Substitutions in a minibinder against an Acanthoscelides obtectus homeobox protein

The starting design was a 93-residue helical minibinder set against a homeobox domain-containing protein from Acanthoscelides obtectus. All structures and binding effects described here were computed, not measured.

Target sequence: MVLIYVSAPKTSNRRSRKPGLDRKPRQAYSAKQLERLETEFKLDKYLSVSKRMELSKALNLTEVQIKTWFQNRRTKWKKQLTTRLIQ

Starting binder sequence: SEEDEEEEKEELKLIFEIIWAAFDAMEEKFEDKSPTPEEMVTAFSDFVREFLSNSDPELTEEIRRKFYEIFHALVEEMLEDFEEDEDEEREKQ

Structure prediction before any mutation:
């Protein structure tokens, strides 16, 4: 069944909103950093200020990097939720 | 038929527009917060309920029924994506 086509899976310009830096962010985070970020995301989809500071120190990442990672991860999560409803 | 597929597509488009509006409301509500899964589901549900109460003229009973089916499944999926950890209380000991 075809659902809302607005969510069509293109290699679309969604990744290119930023000026010329819409590549996969493979170099931004180490495997250990990603593992911890994913583990935390499974527990908390949103971060308080204090938790973001804690993760920043623990992972040696800026608070902006962590905030951005969670924002992007939530967007992925929401898409996954809606995609799973499309059968 | 193509007409049935087009009508179904328009209905689903409306349903998902409501869902995404609710997601956007959650982003604003929980900025810099750490809500529990129950708080997230409650906020999501409250937004949807209020939206449906205010947007009634375009909704048929068929669309409402489809919406509630999708909504219930979505809430179930949201709750499943949280890691439920009985060990959190043990870690505090």
């Amino acid at each position: 069944m075809v659902l809302i086509y607005v969510s069509a899976p293109k290699t679309s310009n969604r990744r290119s909103r930023k000026p010329g830096l819409d590549r996969k962010p493979r170099q931004a985070y180490s495997a250990k950093q990603l593992e911890r970020l994913e583990t935390e995301f499974k527990l908390d989809k949103y971060l308080s200020v204090s938790k973001r500071m804690e993760l920043s120190k623990a992972l040696n990442l800026t608070e902006v990097q962590i905030k951005t990672w969670f924002q992007n991860r939530r967007t992925k999560w929401k898409k996954q939720l809606t995609t799973r409803l499309i059968q | 038929s193509e007409e049935d597929e087009e009508e179904e597509k328009e209905e689903l488009k409306l349903i998902f527009e409501i869902i995404w509006a609710a997601f956007d409301a959650m982003e604003e509500k929980f900025e810099d917060k750490s809500p529990t899964p129950e708080e997230m589901v409650t906020a999501f549900s409250d937004f949807v309920r209020e939206f449906l109460s205010n947007s009634d003229p375009e909704l048929t009973e068929e669309i409402r029924r489809k919406f509630y089916e999708i909504f219930h499944a979505l809430v179930e999926e949201m709750l499943e994506d949280f890691e439920e950890d009985e060990d959190e209380e043990r870690e505090k000991q």

The binder's first and third helices lay along the target helix bearing W77, K78 and L81, while its F30, P35 and M40 gathered around Y46 in a target loop. Each variant was compared with the parent sequence, the best design up to that point.

Changing E to D at position 27, E to R at 77 and D to E at 85 was predicted to improve binding, and all three were carried forward. The shorter D27, in helix 1, kept the hydrogen bond to target Y46 and salt bridges to target R74 and K78. In helix 3, R77 traded a salt bridge with target R84 for packing on target L81 and L85 and hydrogen bonds to the L81 and T83 backbone. Arginine's long stem and polar tip suit that dual role, although its contribution was not isolated. Binder E85 made no steady contact.

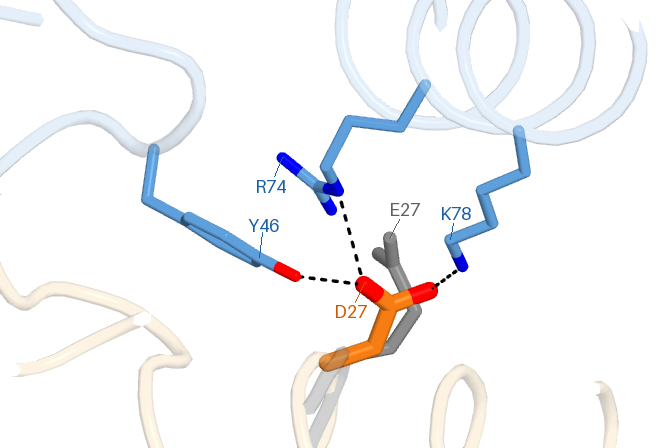
E to D at position 27 beside target Y46, R74 and K78, with the old side chain gray, the new one orange and target residues blue. The close-ups each come from a single predicted structure, whose polar contacts are dashed; only those that persist from model to model count as bonds in the text.

The binder bearing I to L at position 19, D to E at 27 and A to I at 73 underperformed the parent in the prediction. E27 regained packing on target R74, I73 packed on target L85, and L19 lost a marginal contact with target T82. These contacts did not explain the decline.

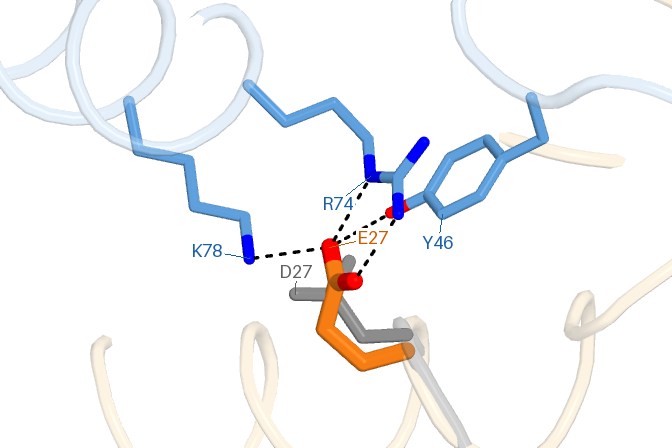
D to E at position 27, with target Y46, R74 and K78.

For M to Q at position 40, F to V at 51 and A to K at 73, predicted binding was steady, and the parent was retained. In helix 2, Q40 still packed on target Y46 but left K45, suggesting that an uncharged polar chain could serve here. Binder V51 made no steady contact, and K73 only grazed target L85.

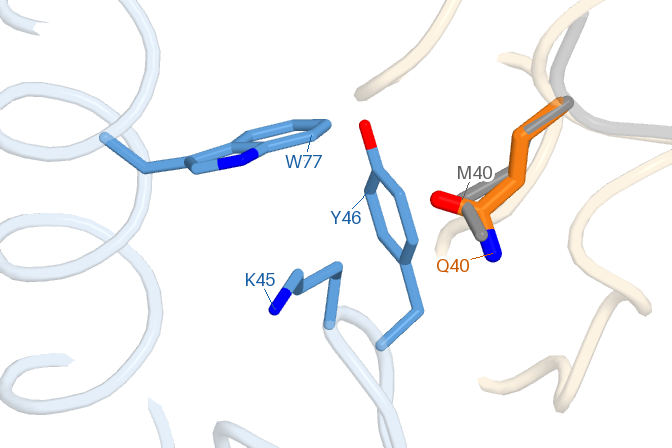
M to Q at position 40, with target K45, Y46 and W77.

Here P to K at position 35, F to Y at 51 and R to K at 77 sharply lowered predicted binding. In the binder's loop, K35 lost proline's packing on target Y46 and merely brushed D44. Binder K77 lost arginine's contacts and rested on target R84, while Y51 stayed off the interface. Either loss could have mattered.

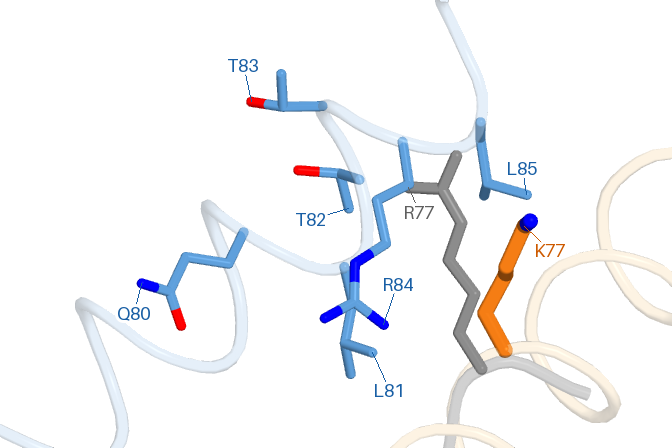
R to K at position 77, with target L81, T83, R84 and L85.

Changing F to Q at position 16, K to Q at 33 and F to M at 47 was predicted to make no difference to binding. In helix 1, Q16 kept contact with target I86 but lost T82 and L85. The backbone hydrogen bond from binder position 33, which needs no particular side chain, moved from target S48 to L47. Binder M47 made no steady contact.

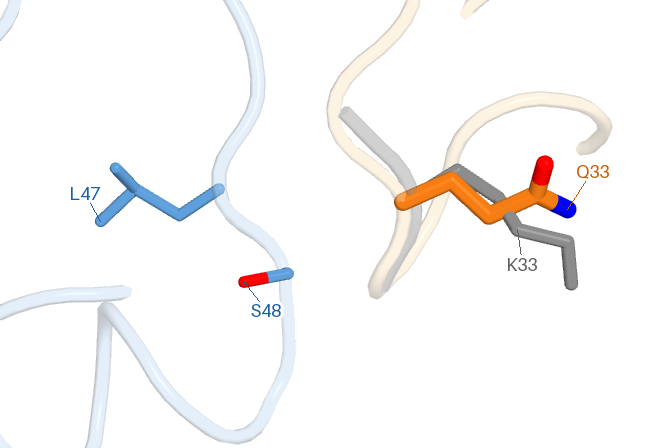
K to Q at position 33, with target L47 and S48.

The binder bearing F to Q at position 16, M to L at 40 and R to L at 77 was predicted to underperform the parent. L77 packed on target L81, R84 and L85, but its nonpolar side chain could not replace arginine's hydrogen bonds. Binder L40 touched target Y46 but no longer K45. Since Q16 had been tolerated, positions 40 and 77 were the likelier causes.

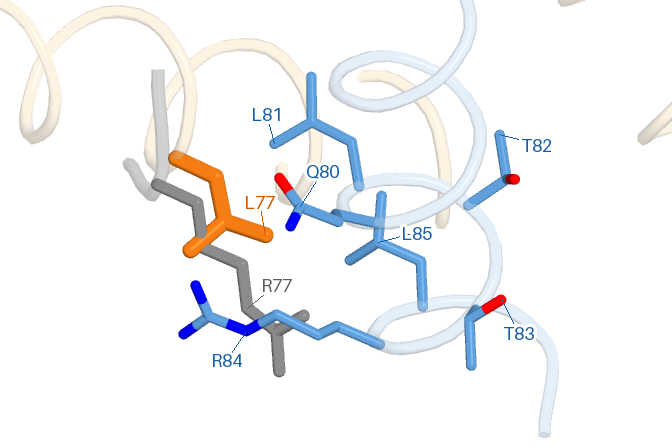
R to L at position 77, with target L81, T83, R84 and L85.

For L to I at position 74, D to Q at 81 and E to K at 84, all in helix 3, predicted binding was higher, and this variant became the parent. I74 kept target T82 and L85 but released L81, and binder A73 now packed on target L85. Q81 preserved the hydrogen bond to target W77, and K84 made no steady contact. The contacts offered no clear reason for the gain.

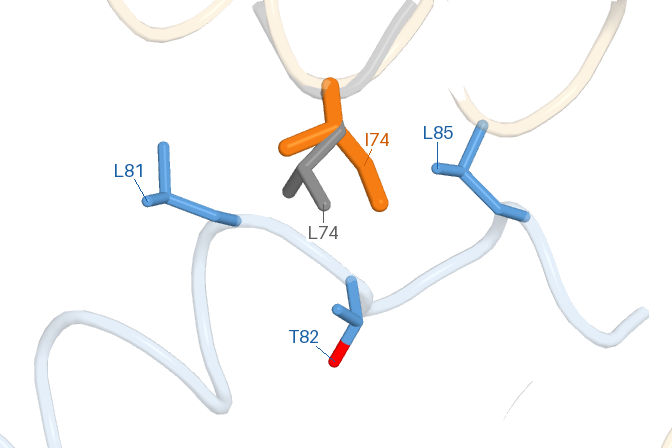
L to I at position 74, with target L81, T82 and L85.

Here I to M at position 18, P to V at 35 and E to Y at 89 kept predicted binding steady. V35 packed on target Y46 as proline had, consistent with a compact nonpolar residue suiting that ring. Binder Y89 preserved packing on target L43, and M18 lay outside the interface.

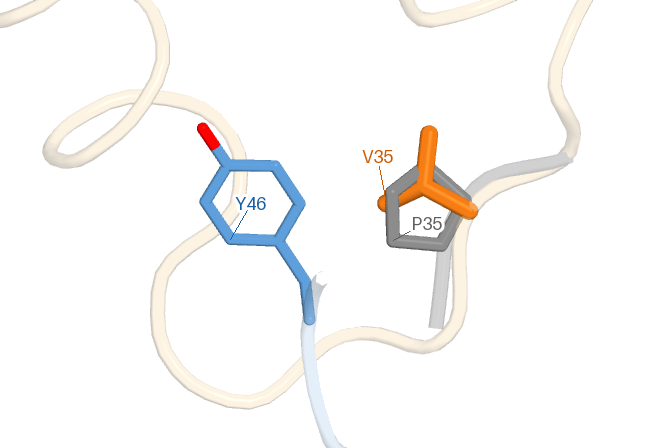
P to V at position 35, with target Y46.

Changing L to V at position 12, K to V at 33 and I to D at 74 was predicted to impair binding severely. The binder shifted, with D74 forming a salt bridge to target R84 in place of packing on T82 and L85, and binder R77 losing target L81. A charge plausibly fitted this largely nonpolar patch poorly. Binder V12 packed on target I86, and V33 bonded to the target backbone at L47 instead of S48.

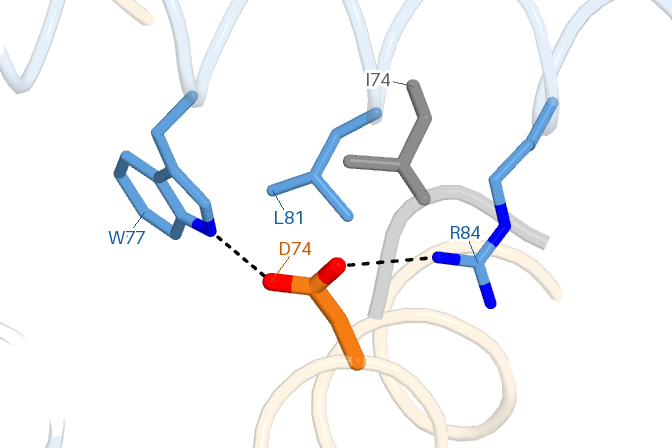
I to D at position 74, with target W77, L81 and R84.

The binder bearing M to Q at position 40, S to E at 53 and L to I at 59 performed like the parent in the prediction. Q40 packed on both target K45 and Y46, again standing in for the similarly sized methionine. The other two positions made no steady contact.

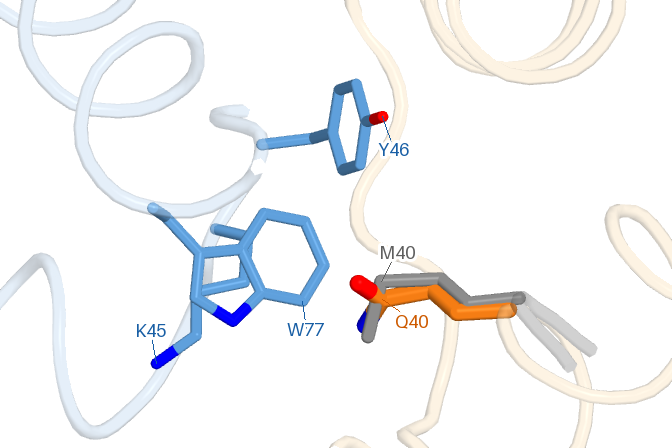
M to Q at position 40, with target K45, Y46 and W77.

For L to A at position 14, I to M at 18 and M to K at 40, predicted binding was much lower. K40 still packed on target K45 and Y46, but the binder shifted. Repulsion from target K45 may have contributed, as may weaker packing within the binder around A14. Neither A14 nor the previously tolerated M18 made steady target contact.

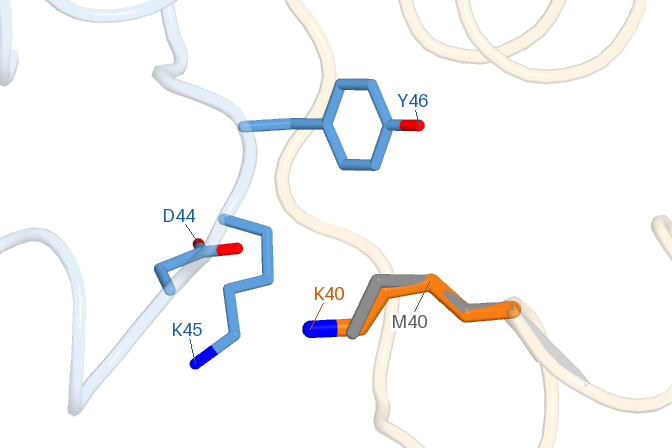
M to K at position 40, with target D44, K45 and Y46.

Here F to Q at position 23, I to F at 70 and E to Y at 85 greatly lowered predicted binding, and the binder could not be placed reliably. In the parent, F23 had packed on target K78 and L81, I70 on target L85, and E85 had touched target K42 and paired with K45. Losing the ring, adding bulk or removing the charge could each have been responsible.

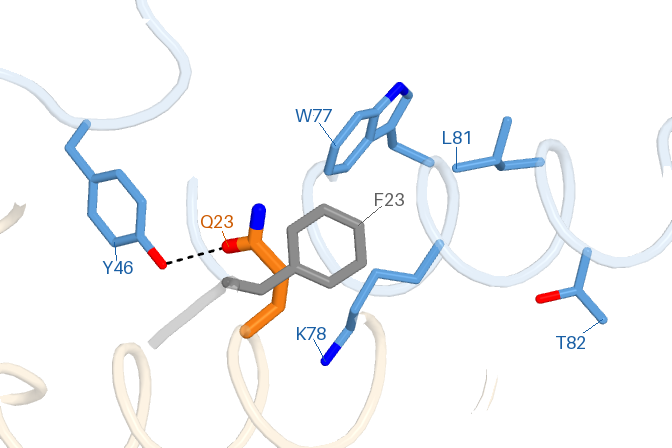
F to Q at position 23, with target K78 and L81.

Changing D to G at position 32, Q to M at 81 and E to A at 89 was predicted to leave binding unchanged. G32 gave up the salt bridge to target R52 and formed a backbone hydrogen bond with target V49, while binder E31 paired with R52, perhaps compensating. Binder M81 exchanged the hydrogen bond to target W77 for packing on Q80 and L81, and A89 only grazed target L43.

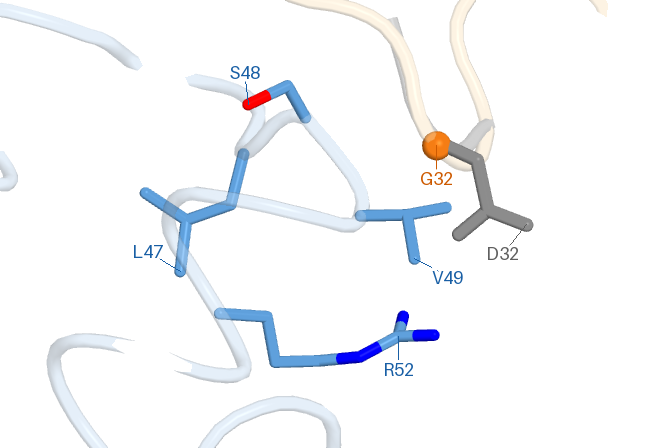
D to G at position 32, with target V49 and R52.

The binder bearing F to E at position 23, D to V at 27 and R to F at 77 fell far below the parent in the prediction, with no dependable binding arrangement. The substitutions put a charge where a ring had met target L81, removed the acid serving target Y46, R74 and K78, and removed arginine's hydrogen-bonding tip. Their effects could not be separated.

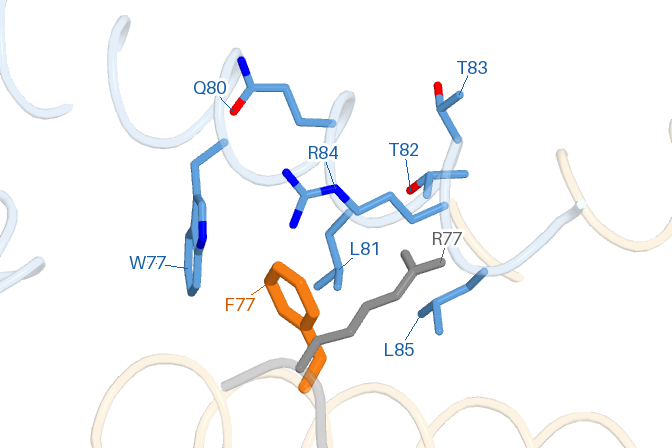
R to F at position 77, with target L81, T83 and L85.

For D to Q at position 32, S to T at 34 and M to H at 78, predicted binding was far lower, and the binder's placement was uncertain. The parent's D32 had paired with target R52, S34 had hydrogen-bonded to target D44, and M78 had packed on target L81. Since glycine was tolerated at 32, the lost charge alone seemed an insufficient explanation. Branching in the loop or a polar ring against the target leucine may have interfered.

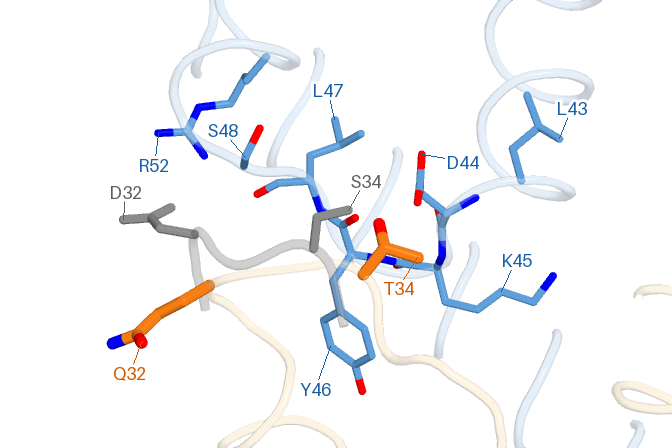
D to Q at position 32 and S to T at 34, with target D44 and R52.

Here A to K at position 73, R to K at 77 and E to D at 85 held predicted binding steady. K73 still packed on target L85, and D85 kept the salt bridge to target K45. K77 retained packing on target L81 and L85 and the hydrogen bond to the T83 backbone. Lysine could therefore serve in this background, hinting that its earlier poor showing owed more to the accompanying substitutions.

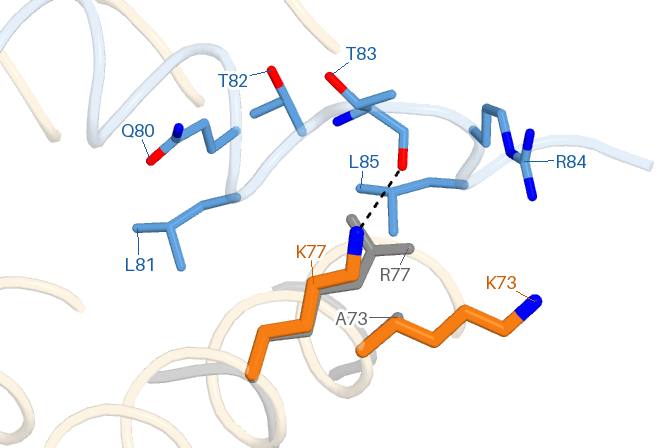
R to K at position 77 and A to K at 73, with target L81, T83 and L85.

Changing F to M at position 16, I to V at 18 and D to G at 32 had no appreciable effect on predicted binding. M16 preserved packing on target T82 and I86, so a ring appeared unnecessary, and V18 made no steady contact. G32 again bonded to the target V49 backbone as binder E31 took up target R52.

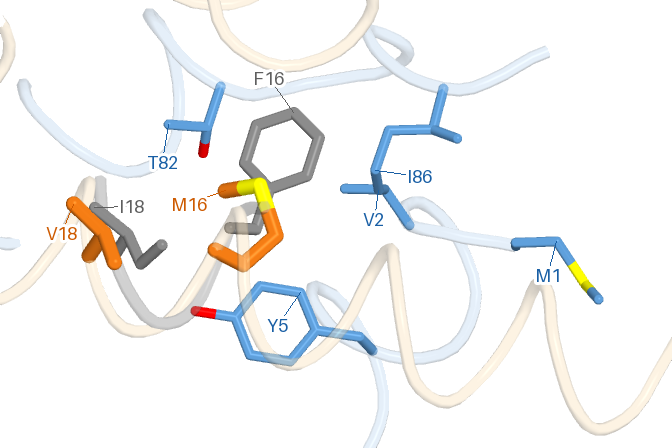
F to M at position 16 and I to V at 18, with target T82 and I86.

The best design was the seventh variant, carrying D27, I74, R77, Q81, K84 and E85. It was predicted to bind far better than the starting design, with a confidently modelled interface.

Final binder sequence: SEEDEEEEKEELKLIFEIIWAAFDAMDEKFEDKSPTPEEMVTAFSDFVREFLSNSDPELTEEIRRKFYEIFHAIVERMLEQFEKEEDEEREKQ

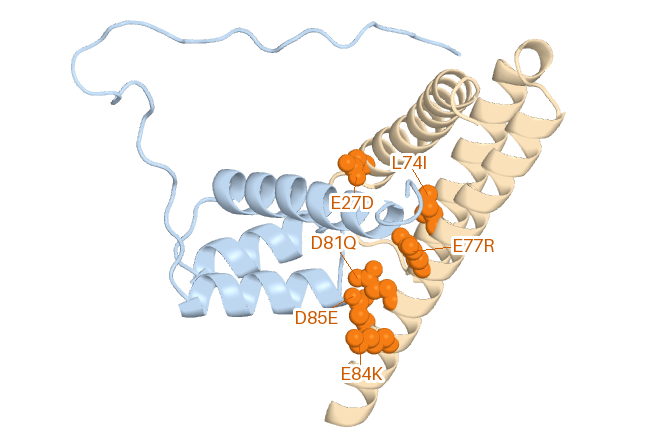
The final complex, with the target pale blue, the binder pale orange and side chains differing from the start as orange spheres.

Overall, the predictions favored nonpolar binder residues along the target helix from K78 to I86, notably F23, I74 and M78, together with the never-varied W20. They favored a long basic residue at binder position 77, able to pack on target L81 and L85 while reaching the backbone. Around target Y46, the favored binder residues were proline or valine at 35, methionine or glutamine at 40, and aspartate at 27, which also paired with target R74 and K78. An acid at binder position 85 complemented target K45, and one at 31 or 32 met target R52. Binder positions 16, 33, 81 and 89 tolerated change. The predictions argued against polar or charged replacements at 23, 74 and 78, lysine at 35 or 40, and nonpolar residues at 77, although each was tested only alongside other substitutions.